Reworking a minibinder against a Pseudomonas beta-helix protein, one variant at a time

The target is a right-handed parallel beta-helix repeat-containing protein from Pseudomonas, and the sequence used here may be only one domain of it. The binder is a minibinder, a small single-chain protein of 76 residues.

Target sequence: MSRHLLFKKRLALTLFSLMLTSLAYSSPRPITELLMHAEGANRWRLPLGEYKGQFTIEQSMQIVCDKGAVFDAEGAGNALFISAPDVRVEGCTLLNWGRDMTAMNAAIFIDPQATGAMIRNNTMNGPGFGIWVDRAHDVSLIDN
Starting binder sequence: MRRLVREMTYKDPDDPDGKEFTVRVEQDEDTNTLYAVDDDDPPSNVPGSGFVEVKMKPTPEQLDAFADVYAKWLIE

In silico complex, binder last:
Amino acid sequence: MSRHLLFKKRLALTLFSLMLTSLAYSSPRPITELLMHAEGANRWRLPLGEYKGQFTIEQSMQIVCDKGAVFDAEGAGNALFISAPDVRVEGCTLLNWGRDMTAMNAAIFIDPQATGAMIRNNTMNGPGFGIWVDRAHDVSLIDN
Amino acid sequence: MRRLVREMTYKDPDDPDGKEFTVRVEQDEDTNTLYAVDDDDPPSNVPGSGFVEVKMKPTPEQLDAFADVYAKWLIE
């Protein structure tokens, strides 16, 4: 096989991957895909920046946002979807989550598995639902 | 203080008895938090209830949609 044919195959695969990445970008992603800075066991700092898309929190962890760390859900879904116990989210700004109320769109959605969630000192700018707690126990909402 | 802000009646379409049930939406004015409760559960921190914080005065559409989602959960 000539080098030109292999090069064309790689270019086609690259373009296909970019298209798949764009489609996948509209879907929720685990928050662990973000480059977060460890500050201890299960404690992570999210630096200044804009984090576009929808993110799931599927393990117990504490997320502390720096000033200017912003989640932008780009007009769809939940900015954060919490599905693990003992999650803490502190100091984050959340924007542009979806308004599909029958799909339970909110800036932060806390499902029934998210026992002991603590959501503290966050800013949610938008006319939709802020924090939606779906049958989770021991949830703390402080200064949001 | 929590106050009733919406009350809606539903039927489970798959229930052969066709029993109606009521979902109530209550609002805590201090925290602007909405709670969905049914006829058989007391309000507040009742297990199996959902609640949602709204940053502005809730619209009638938000109240209806929240009640509808809760009713769907009770049916399923």
């Amino acid at each position: 096989m000539s080098r030109h044919l292999l090069f064309k195959k790689r270019l086609a695969l690259t373009l296909f991957s970019l298209m798949l990445t764009s489609l996948a970008y509209s879907s929720p992603r685990p928050i662990t895909e973000l480059l977060m800075h460890a500050e201890g066991a299960n404690r992570w700092r999210l630096p200044l920046g804009e984090y576009k898309g929808q993110f799931t929190i599927e393990q117990s962890m504490q997320i502390v946002c720096d000033k200017g760390a912003v989640f932008d859900a780009e007009g769809a879904g939940n900015a954060l979807f919490i599905s693990a116990p003992d999650v803490r989210v502190e100091g984050c700004t959340l924007l542009n989550w979806g308004r599909d109320m029958t799909a339970m769109n909110a800036a932060i959605f806390i499902d029934p598995q998210a026992t002991g969630a603590m959501i503290r000192n966050n800013t949610m700018n938008g006319p939709g639902f802020g924090i939606w707690v779906d049958r989770a126990h021991d949830v703390s909402l402080i200064d949001n | 203080m929590r106050r009733l802000v919406r009350e809606m009646t539903y039927k489970d379409p798959d229930d052969p008895d066709g029993k109606e049930f009521t979902v109530r939406v209550e609002q805590d004015e201090d925290t602007n938090t909405l709670y969905a409760v049914d006829d058989d559960d007391p309000p507040s921190n009742v297990p199996g209830s959902g609640f949602v914080e709204v940053k502005m005065k809730p619209t009638p559409e938000q109240l209806d949609a929240f009640a509808d989602v809760y009713a769907k959960w009770l049916i399923e």

Everything below, structures and outcomes alike, was computed by a structure prediction model; no assay has tested any of it.

The starting binder met the target with two elements. Its fourth strand ran beside a target strand, with binder Phe51 and Glu53 pairing backbone to backbone with target Val133, Gly130 and Ile131. Its first helix lay across a greasier patch, where binder Gln62, Ala65, Phe66, Val69 and Trp73 reached target residues that included Met101, Met104, Phe129 and Trp132. Target Asp134 and Arg135 added charge at one edge. Each variant below was built on the current lead, meaning the best design up to that point, and was compared with it.

The first variant carried a single substitution in strand 4, Gly50Gln. The glycine, having no side chain, had made only marginal contact with target Val133 and Arg135. By the score, this variant was level with the starting design, which stayed the current lead. The new glutamine hydrogen-bonded to and rested against target Asp134, but the binder shifted and Pro47 lost its contact with target His137, which may have offset the gain.

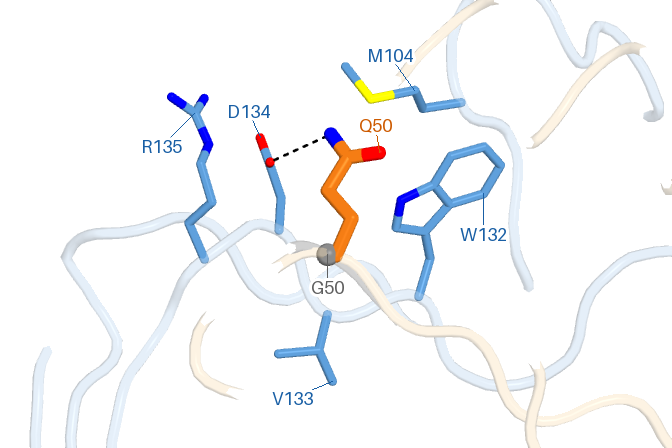
Gly50Gln in close-up, with the old side chain gray, the new one orange and target residues including Asp134 and Arg135 in blue. The close-ups each come from a single predicted structure, whose polar contacts are dashed; the discussion ignores those that don't recur across predictions.

The next variant combined Gly50Gln with a helix substitution, Gln62Met. The old Gln62 touched target Met101 and Phe129, and its side chain hydrogen-bonded to the backbone of Pro127. The pair was superior by the score and became the current lead. Met62 gave up that hydrogen bond but lay against Met101, Gly128 and Phe129. Since Gly50Gln alone had made no difference, the gain probably depended on the methionine, a greasy side chain among greasy neighbors, though the two may have worked together.

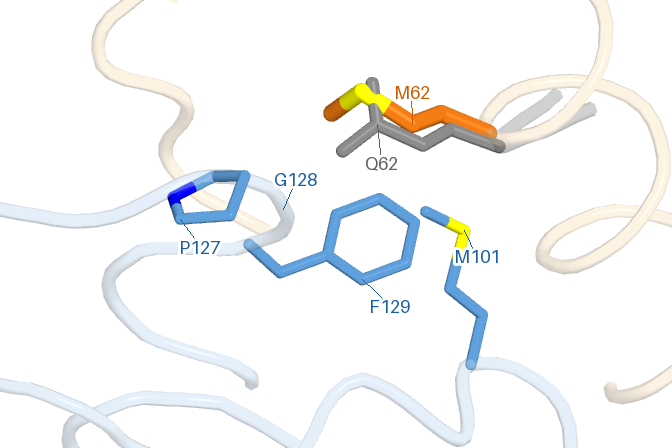
Gln62Met beside target Met101, Pro127, Gly128 and Phe129.

Glu61Trp came next, one position earlier on the helix. Glu61 had rested against target Met101. The variant was inferior by the score, so Glu61 stayed. The model gave no reliable placement for the complex, so no new contacts can be described; the sheer size of tryptophan may have been hard to accommodate.

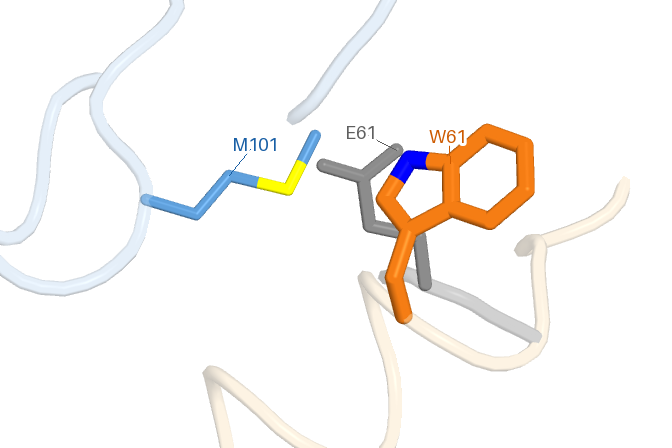
Glu61Trp, drawn with target Met101.

The following variant was back in strand 4, with Gln50Arg. In the current lead, Gln50 hydrogen-bonded to target Trp132 and Asp134. The calculation favored neither version, and the lead kept its glutamine. Arg50 sat against target Arg135, and two positive charges so close should repel. Nearby, Lys55 gained backbone pairing with Gly128 and contact with Gly130, but its side chain lost its hydrogen bond to the backbone of Asn144, and Glu53 lost its contact with Ile131.

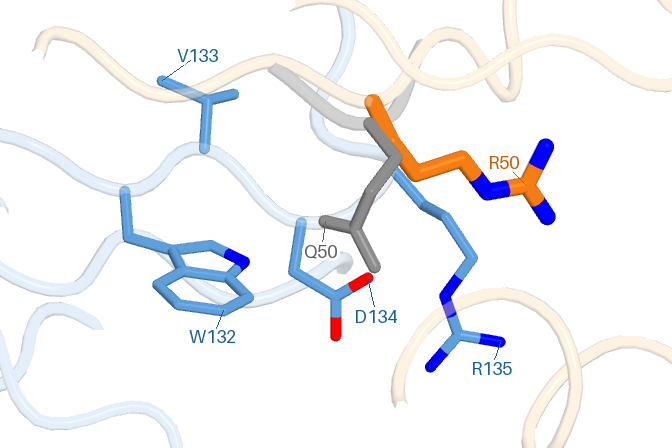
Gln50Arg near target Trp132, Val133, Asp134 and Arg135.

Lys55Ile altered the far end of the same strand. The lysine side chain had hydrogen-bonded to the backbone of target Asn144. This variant was favored by the calculation and became the current lead. Ile55 lay against target Trp97, Met124 and Gly126, and a greasy side chain would be expected to suit the tryptophan and methionine better than a charged one.

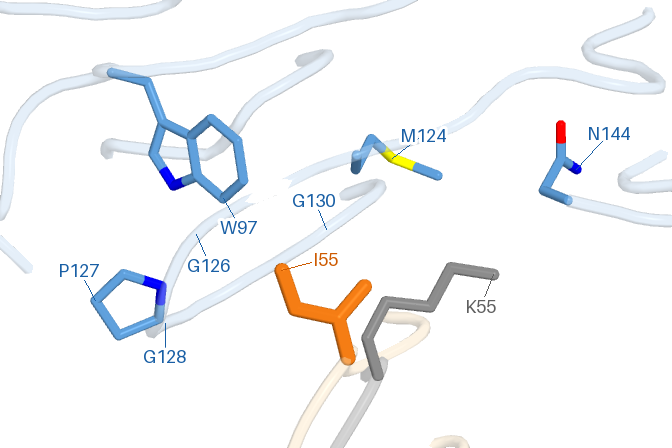
Lys55Ile with surrounding target residues, among them Trp97, Met124 and Gly126.

Two helix substitutions were then made together, Met62Ser/Val69Ala. Met62 touched target Met101, Gly128 and Phe129, while Val69 touched Thr102, Met104 and Trp132. The double variant was strongly disfavored by the calculation, and both original residues were kept. It had no dependable predicted pose. Both changes trimmed greasy surface, which may be the cause, but the result cannot be divided between them.

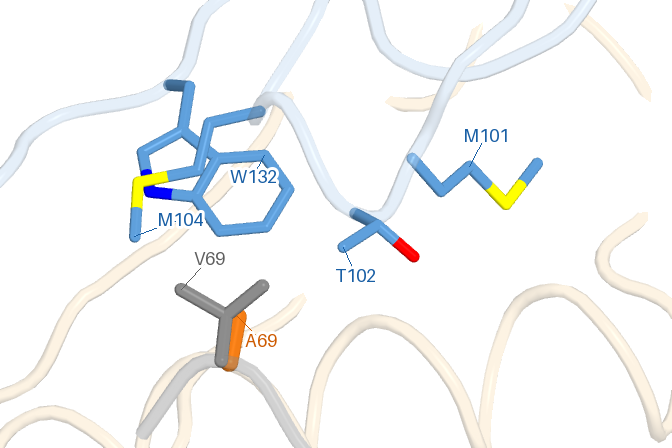
Val69Ala, from the double variant, near target Met101, Thr102, Met104 and Trp132.

Leu34Glu moved to strand 3, where Leu34 only grazed target Phe129. The variant was far inferior by the score, and the lead was unchanged. Its placement was too uncertain to read contacts from. A charge replacing a greasy side chain may have been costly, whether at Phe129 or within the binder itself.

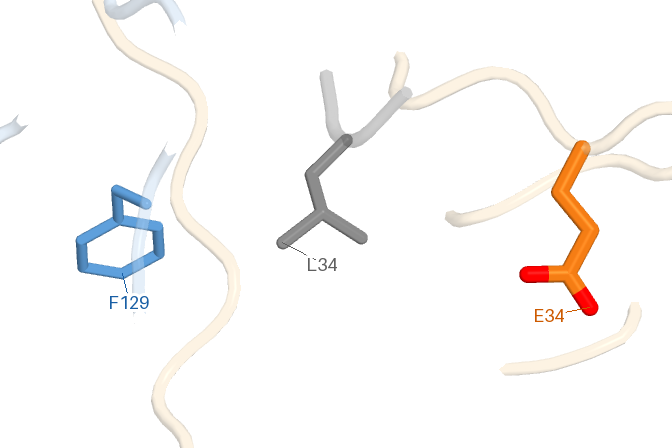
Leu34Glu laid onto the earlier design's pose, with target Phe129.

Phe51Asp changed the middle of strand 4. Phe51 lay against target Val133 and paired with it backbone to backbone. The calculation disfavored the variant by a wide margin, so the phenylalanine remained. Again the model offered no trustworthy pose. A small, charged side chain is a poor substitute for an aromatic ring beside valine, which probably contributed.

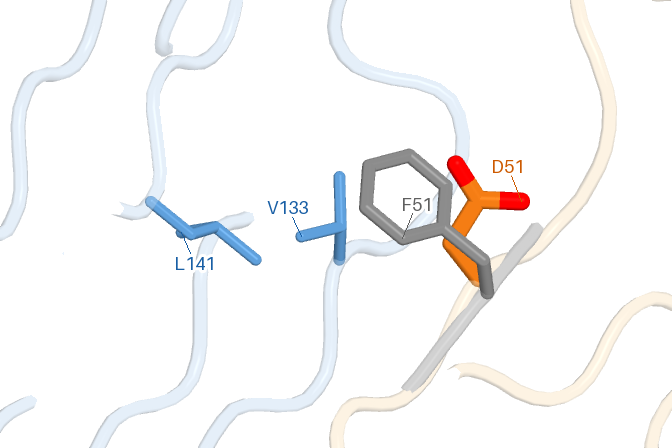
Phe51Asp with target Val133 and Leu141.

Ile55Asp put an acid where Ile55 touched target Trp97, Met124 and Gly126. By the score it was inferior, and isoleucine was retained. Asp55 made only slight contact with Gly126, and Ser49 lost its backbone pairing with Arg135. The likely reason is that a charged group gains little from such greasy neighbors.

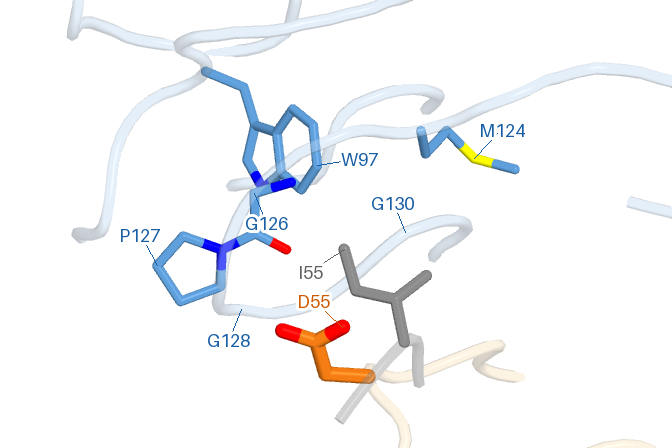
Ile55Asp among target residues including Trp97, Met124 and Gly126.

Glu53Asp kept the charge but shortened the side chain. Glu53 paired through its backbone with target Gly130 and Ile131. This variant, too, was disfavored by the calculation, and the lead stood. Asp53 preserved both backbone pairings, while neighboring Ile55 lost its contact with Gly126. That small loss may matter, but the contacts do not fully explain the result.

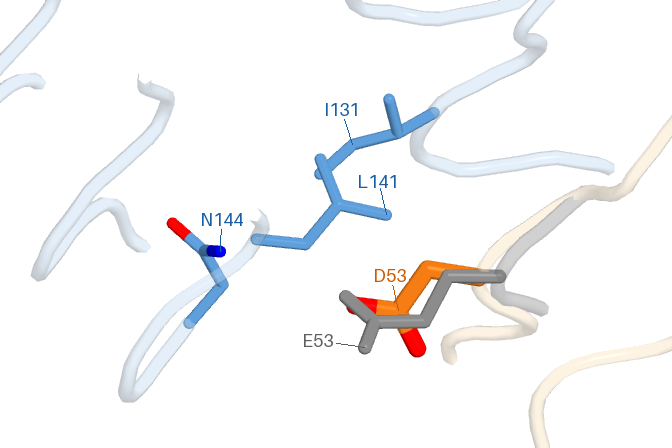
Glu53Asp near target Ile131, Leu141 and Asn144.

Ser49Leu exchanged a small polar residue for a larger greasy one at the start of strand 4. Ser49 paired backbone to backbone with target Arg135. The variant was superior by the score and was carried forward as the current lead. Leu49 kept the same pairing, with no new contact of its own, so the contacts leave the gain unexplained; extra greasy surface is one possibility.

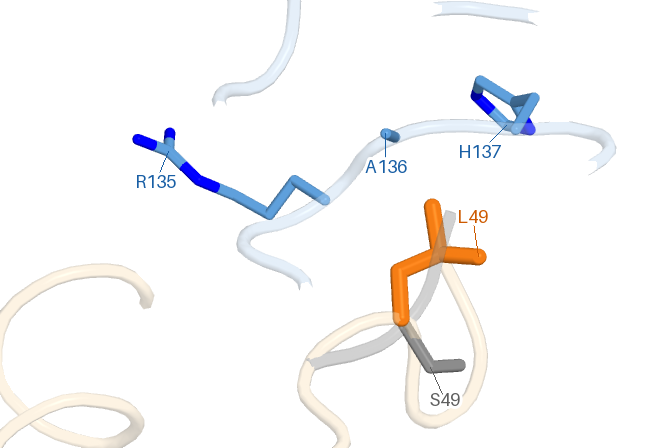
Ser49Leu beside target Arg135, Ala136 and His137.

Ile55Ser placed a small polar side chain at position 55. In this lead, Ile55 touched target Trp97, Met124, Gly126, Pro127 and Gly128, and also paired with Gly128 through its backbone. The variant was far inferior by the score and was set aside. Ser55 kept the backbone pairing and its side chain hydrogen-bonded to the backbone of Gly126 and Gly128. Glu53 and Met56 also gained contacts, with Ile131 and Pro127. None of this appears to have made up for the lost greasy surface.

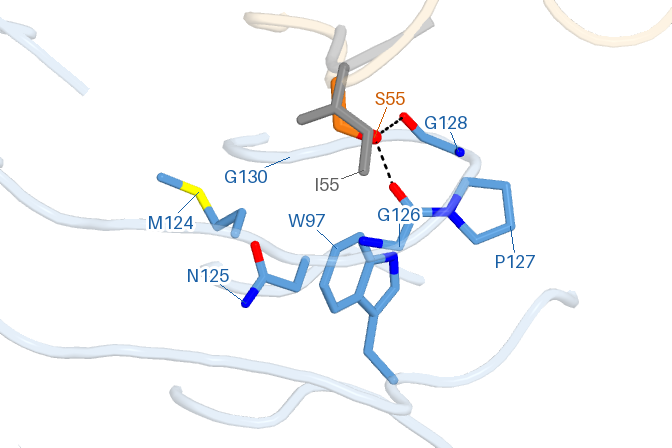
Ile55Ser with target Trp97, Met124, Gly126, Pro127 and Gly128 among the residues drawn.

Met62Arg revisited the helix, where Met62 still touched target Met101, Gly128 and Phe129. The calculation strongly disfavored it, leaving methionine in place. No reliable pose emerged. A positive charge in a greasy spot is the likeliest difficulty.

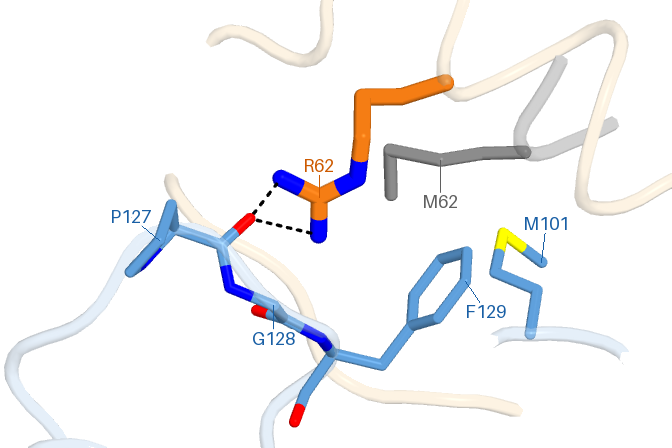
Met62Arg near target Met101, Pro127, Gly128 and Phe129.

Phe51Asn/Phe66Leu changed two aromatic residues at once. Phe51 touched and paired with target Val133, and Phe66 on the helix lay against Trp132. The double variant was far inferior by the score, and both phenylalanines were kept. Asn51 and Leu66 preserved those contacts. Glu53 and Met56 gained contacts with Ile131 and Pro127, but Leu49 lost its pairing with Arg135 and Ile55 its contact with Gly128. Loss of aromatic surface may be to blame, though neither substitution can be singled out.

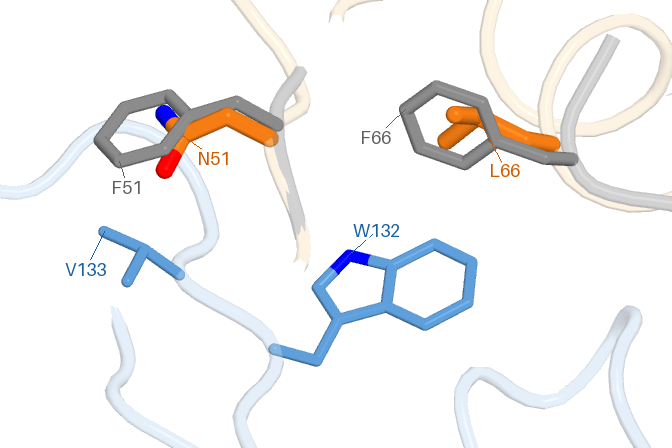
Phe51Asn/Phe66Leu, with the old binder laid onto the new pose, near target Trp132 and Val133.

Glu53Val replaced the acid at position 53, whose backbone paired with target Gly130 and Ile131. This variant was favored by the calculation and became the current lead. The binder shifted, and Val53 now lay against Phe129 and Trp132. Gly48 gained backbone pairing with Asp138, Gln50 gained it with Arg135, and Leu49 touched Ala136. In exchange, Leu49 lost its pairing with Arg135, and Phe51 lost both its contact and its pairing with Val133. A greasy side chain beside two aromatic ones is a plausible source of the gain.

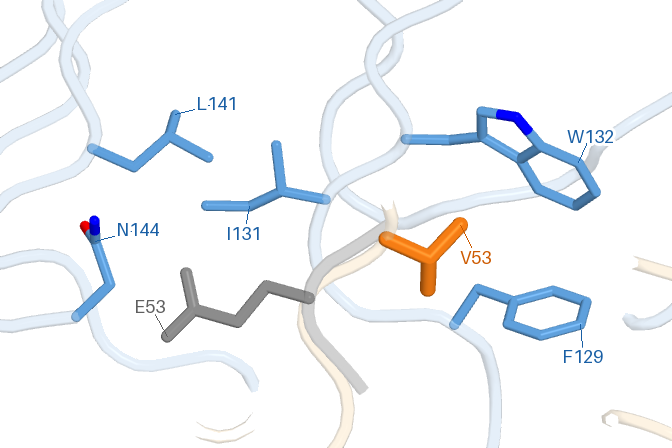
Glu53Val with target residues including Phe129, Ile131 and Trp132.

Val53Ile was a subtler change, adding a single carbon to a side chain that touched target Phe129 and Trp132. It was inferior by the score, so valine stayed. Ile53 touched the same two residues, and the contacts do not account for the difference; the extra bulk may fit less well.

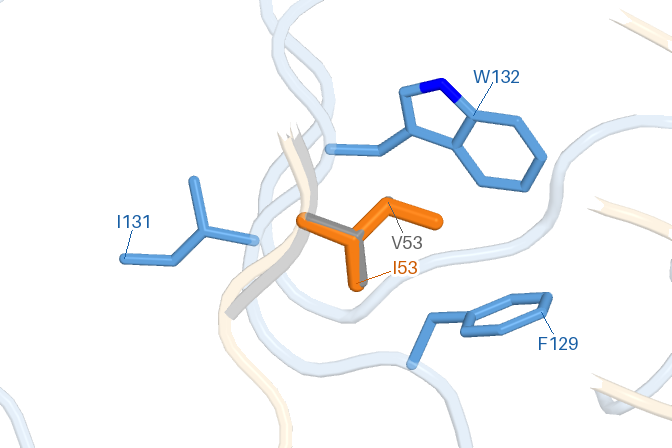
Val53Ile against target Phe129, Ile131 and Trp132.

Phe66Val shortened the helix residue that lay against target Trp132. The calculation disfavored it heavily, and Phe66 remained. Val66 touched Phe129 instead of Trp132, and binder Phe51 lost its contact with Asp134. The smaller side chain, without an aromatic ring, probably could not replace what phenylalanine offered the tryptophan.

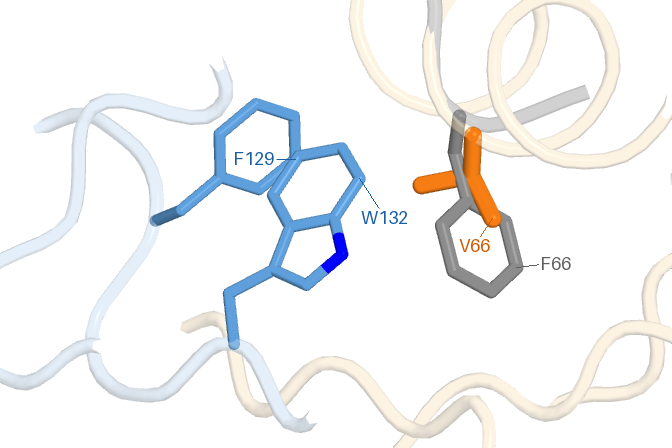
Phe66Val near target Phe129 and Trp132.

Phe51Lys gave strand 4 a long, positively charged side chain. Since the binder's shift, Phe51 had been touching target Trp132 and Asp134. The variant was far inferior by the score, and the lead held. Despite the opposite charge of Asp134, Lys51 made only a glancing contact with Val133. Leu49 lost its contact with Ala136, and the side chain of Gln50 lost its hydrogen bond to the backbone of Asp138. The missing aromatic surface is the likely reason.

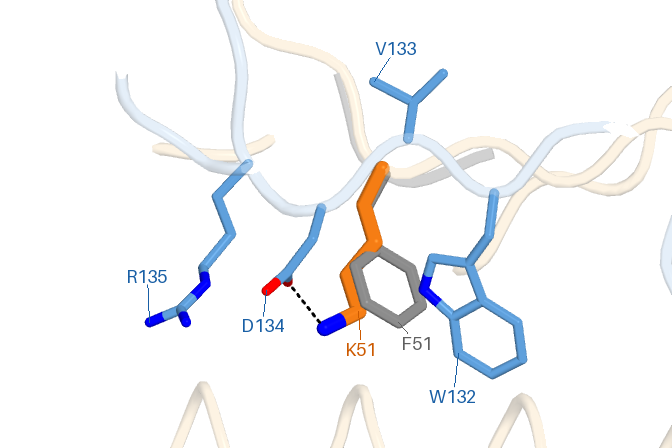
Phe51Lys with target Trp132, Val133, Asp134 and Arg135.

Gly48Met placed a large side chain in the loop before strand 4, where Gly48 paired backbone to backbone with target Asp138. The variant was disfavored by the calculation, and glycine was kept. The binder shifted and Met48 held no lasting contact with the target. Leu49 regained its pairing with Arg135, Phe51 regained its own with Val133, and Gln50 hydrogen-bonded to Asp134, but Leu49 lost its contacts with Arg135, Ala136 and His137. The bulk of methionine may be incompatible with the closer arrangement that glycine allows.

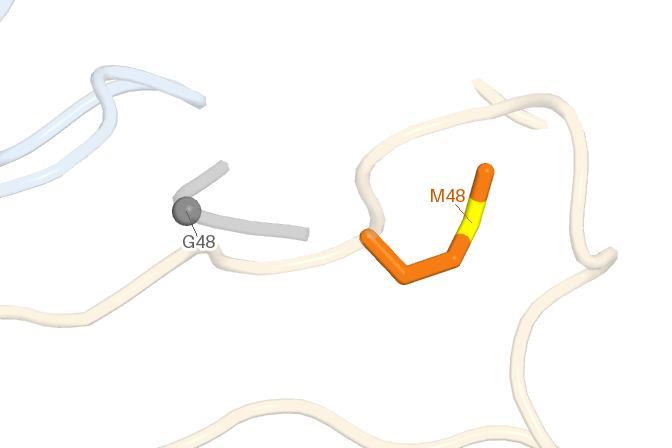
Gly48Met, with the old binder laid onto the new pose and no target residue close enough to be drawn.

The best design overall was therefore the lead that carried Ser49Leu, Gly50Gln, Glu53Val, Lys55Ile and Gln62Met, and it was far superior to the starting binder by the score.

Best binder sequence: MRRLVREMTYKDPDDPDGKEFTVRVEQDEDTNTLYAVDDDDPPSNVPGLQFVVVIMKPTPEMLDAFADVYAKWLIE

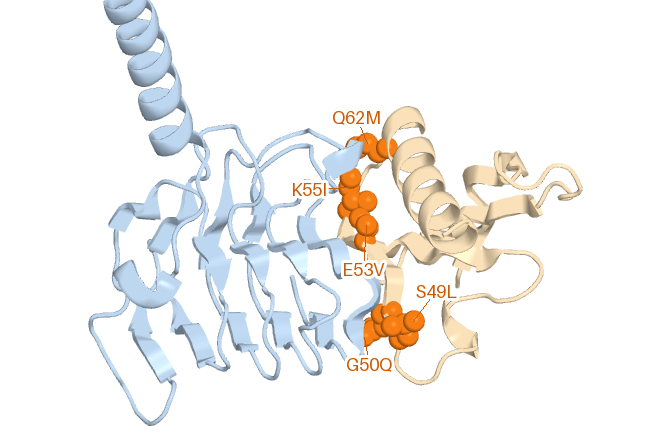
The whole complex, with the target pale blue, the binder pale orange and the side chains that differ from the start shown as orange spheres.

What the predictions favor for this target is a mostly greasy binding face held in place by backbone pairing along strand 4. Position 51 calls for phenylalanine: aspartate and lysine each fared far worse, as did asparagine in a pair. Position 66 also favors phenylalanine, which faces target Trp132; valine was much worse, and leucine failed only in that same pair, so its own effect is unknown.

Around these two, medium-sized greasy side chains do well. Position 62 favors methionine near target Met101 and Phe129, over arginine and probably over serine, which was tried only alongside Val69Ala. Position 55 favors isoleucine over lysine, aspartate or serine. Position 53 favors valine, with glutamate, aspartate and even isoleucine ranking lower in their comparisons. Leucine is favored over serine at position 49, for reasons the contacts leave open.

Position 50 is more forgiving, since glycine, glutamine and arginine scored alike where compared directly, although arginine sits uneasily near target Arg135. Glycine is preferred to methionine at position 48, glutamate to tryptophan at 61, and leucine to glutamate at 34. The main things to avoid are charged or small polar side chains facing the target's greasy patch, and added bulk where the fit is already close. A new hydrogen bond is not enough by itself: serine at position 55 gained two and still fared far worse.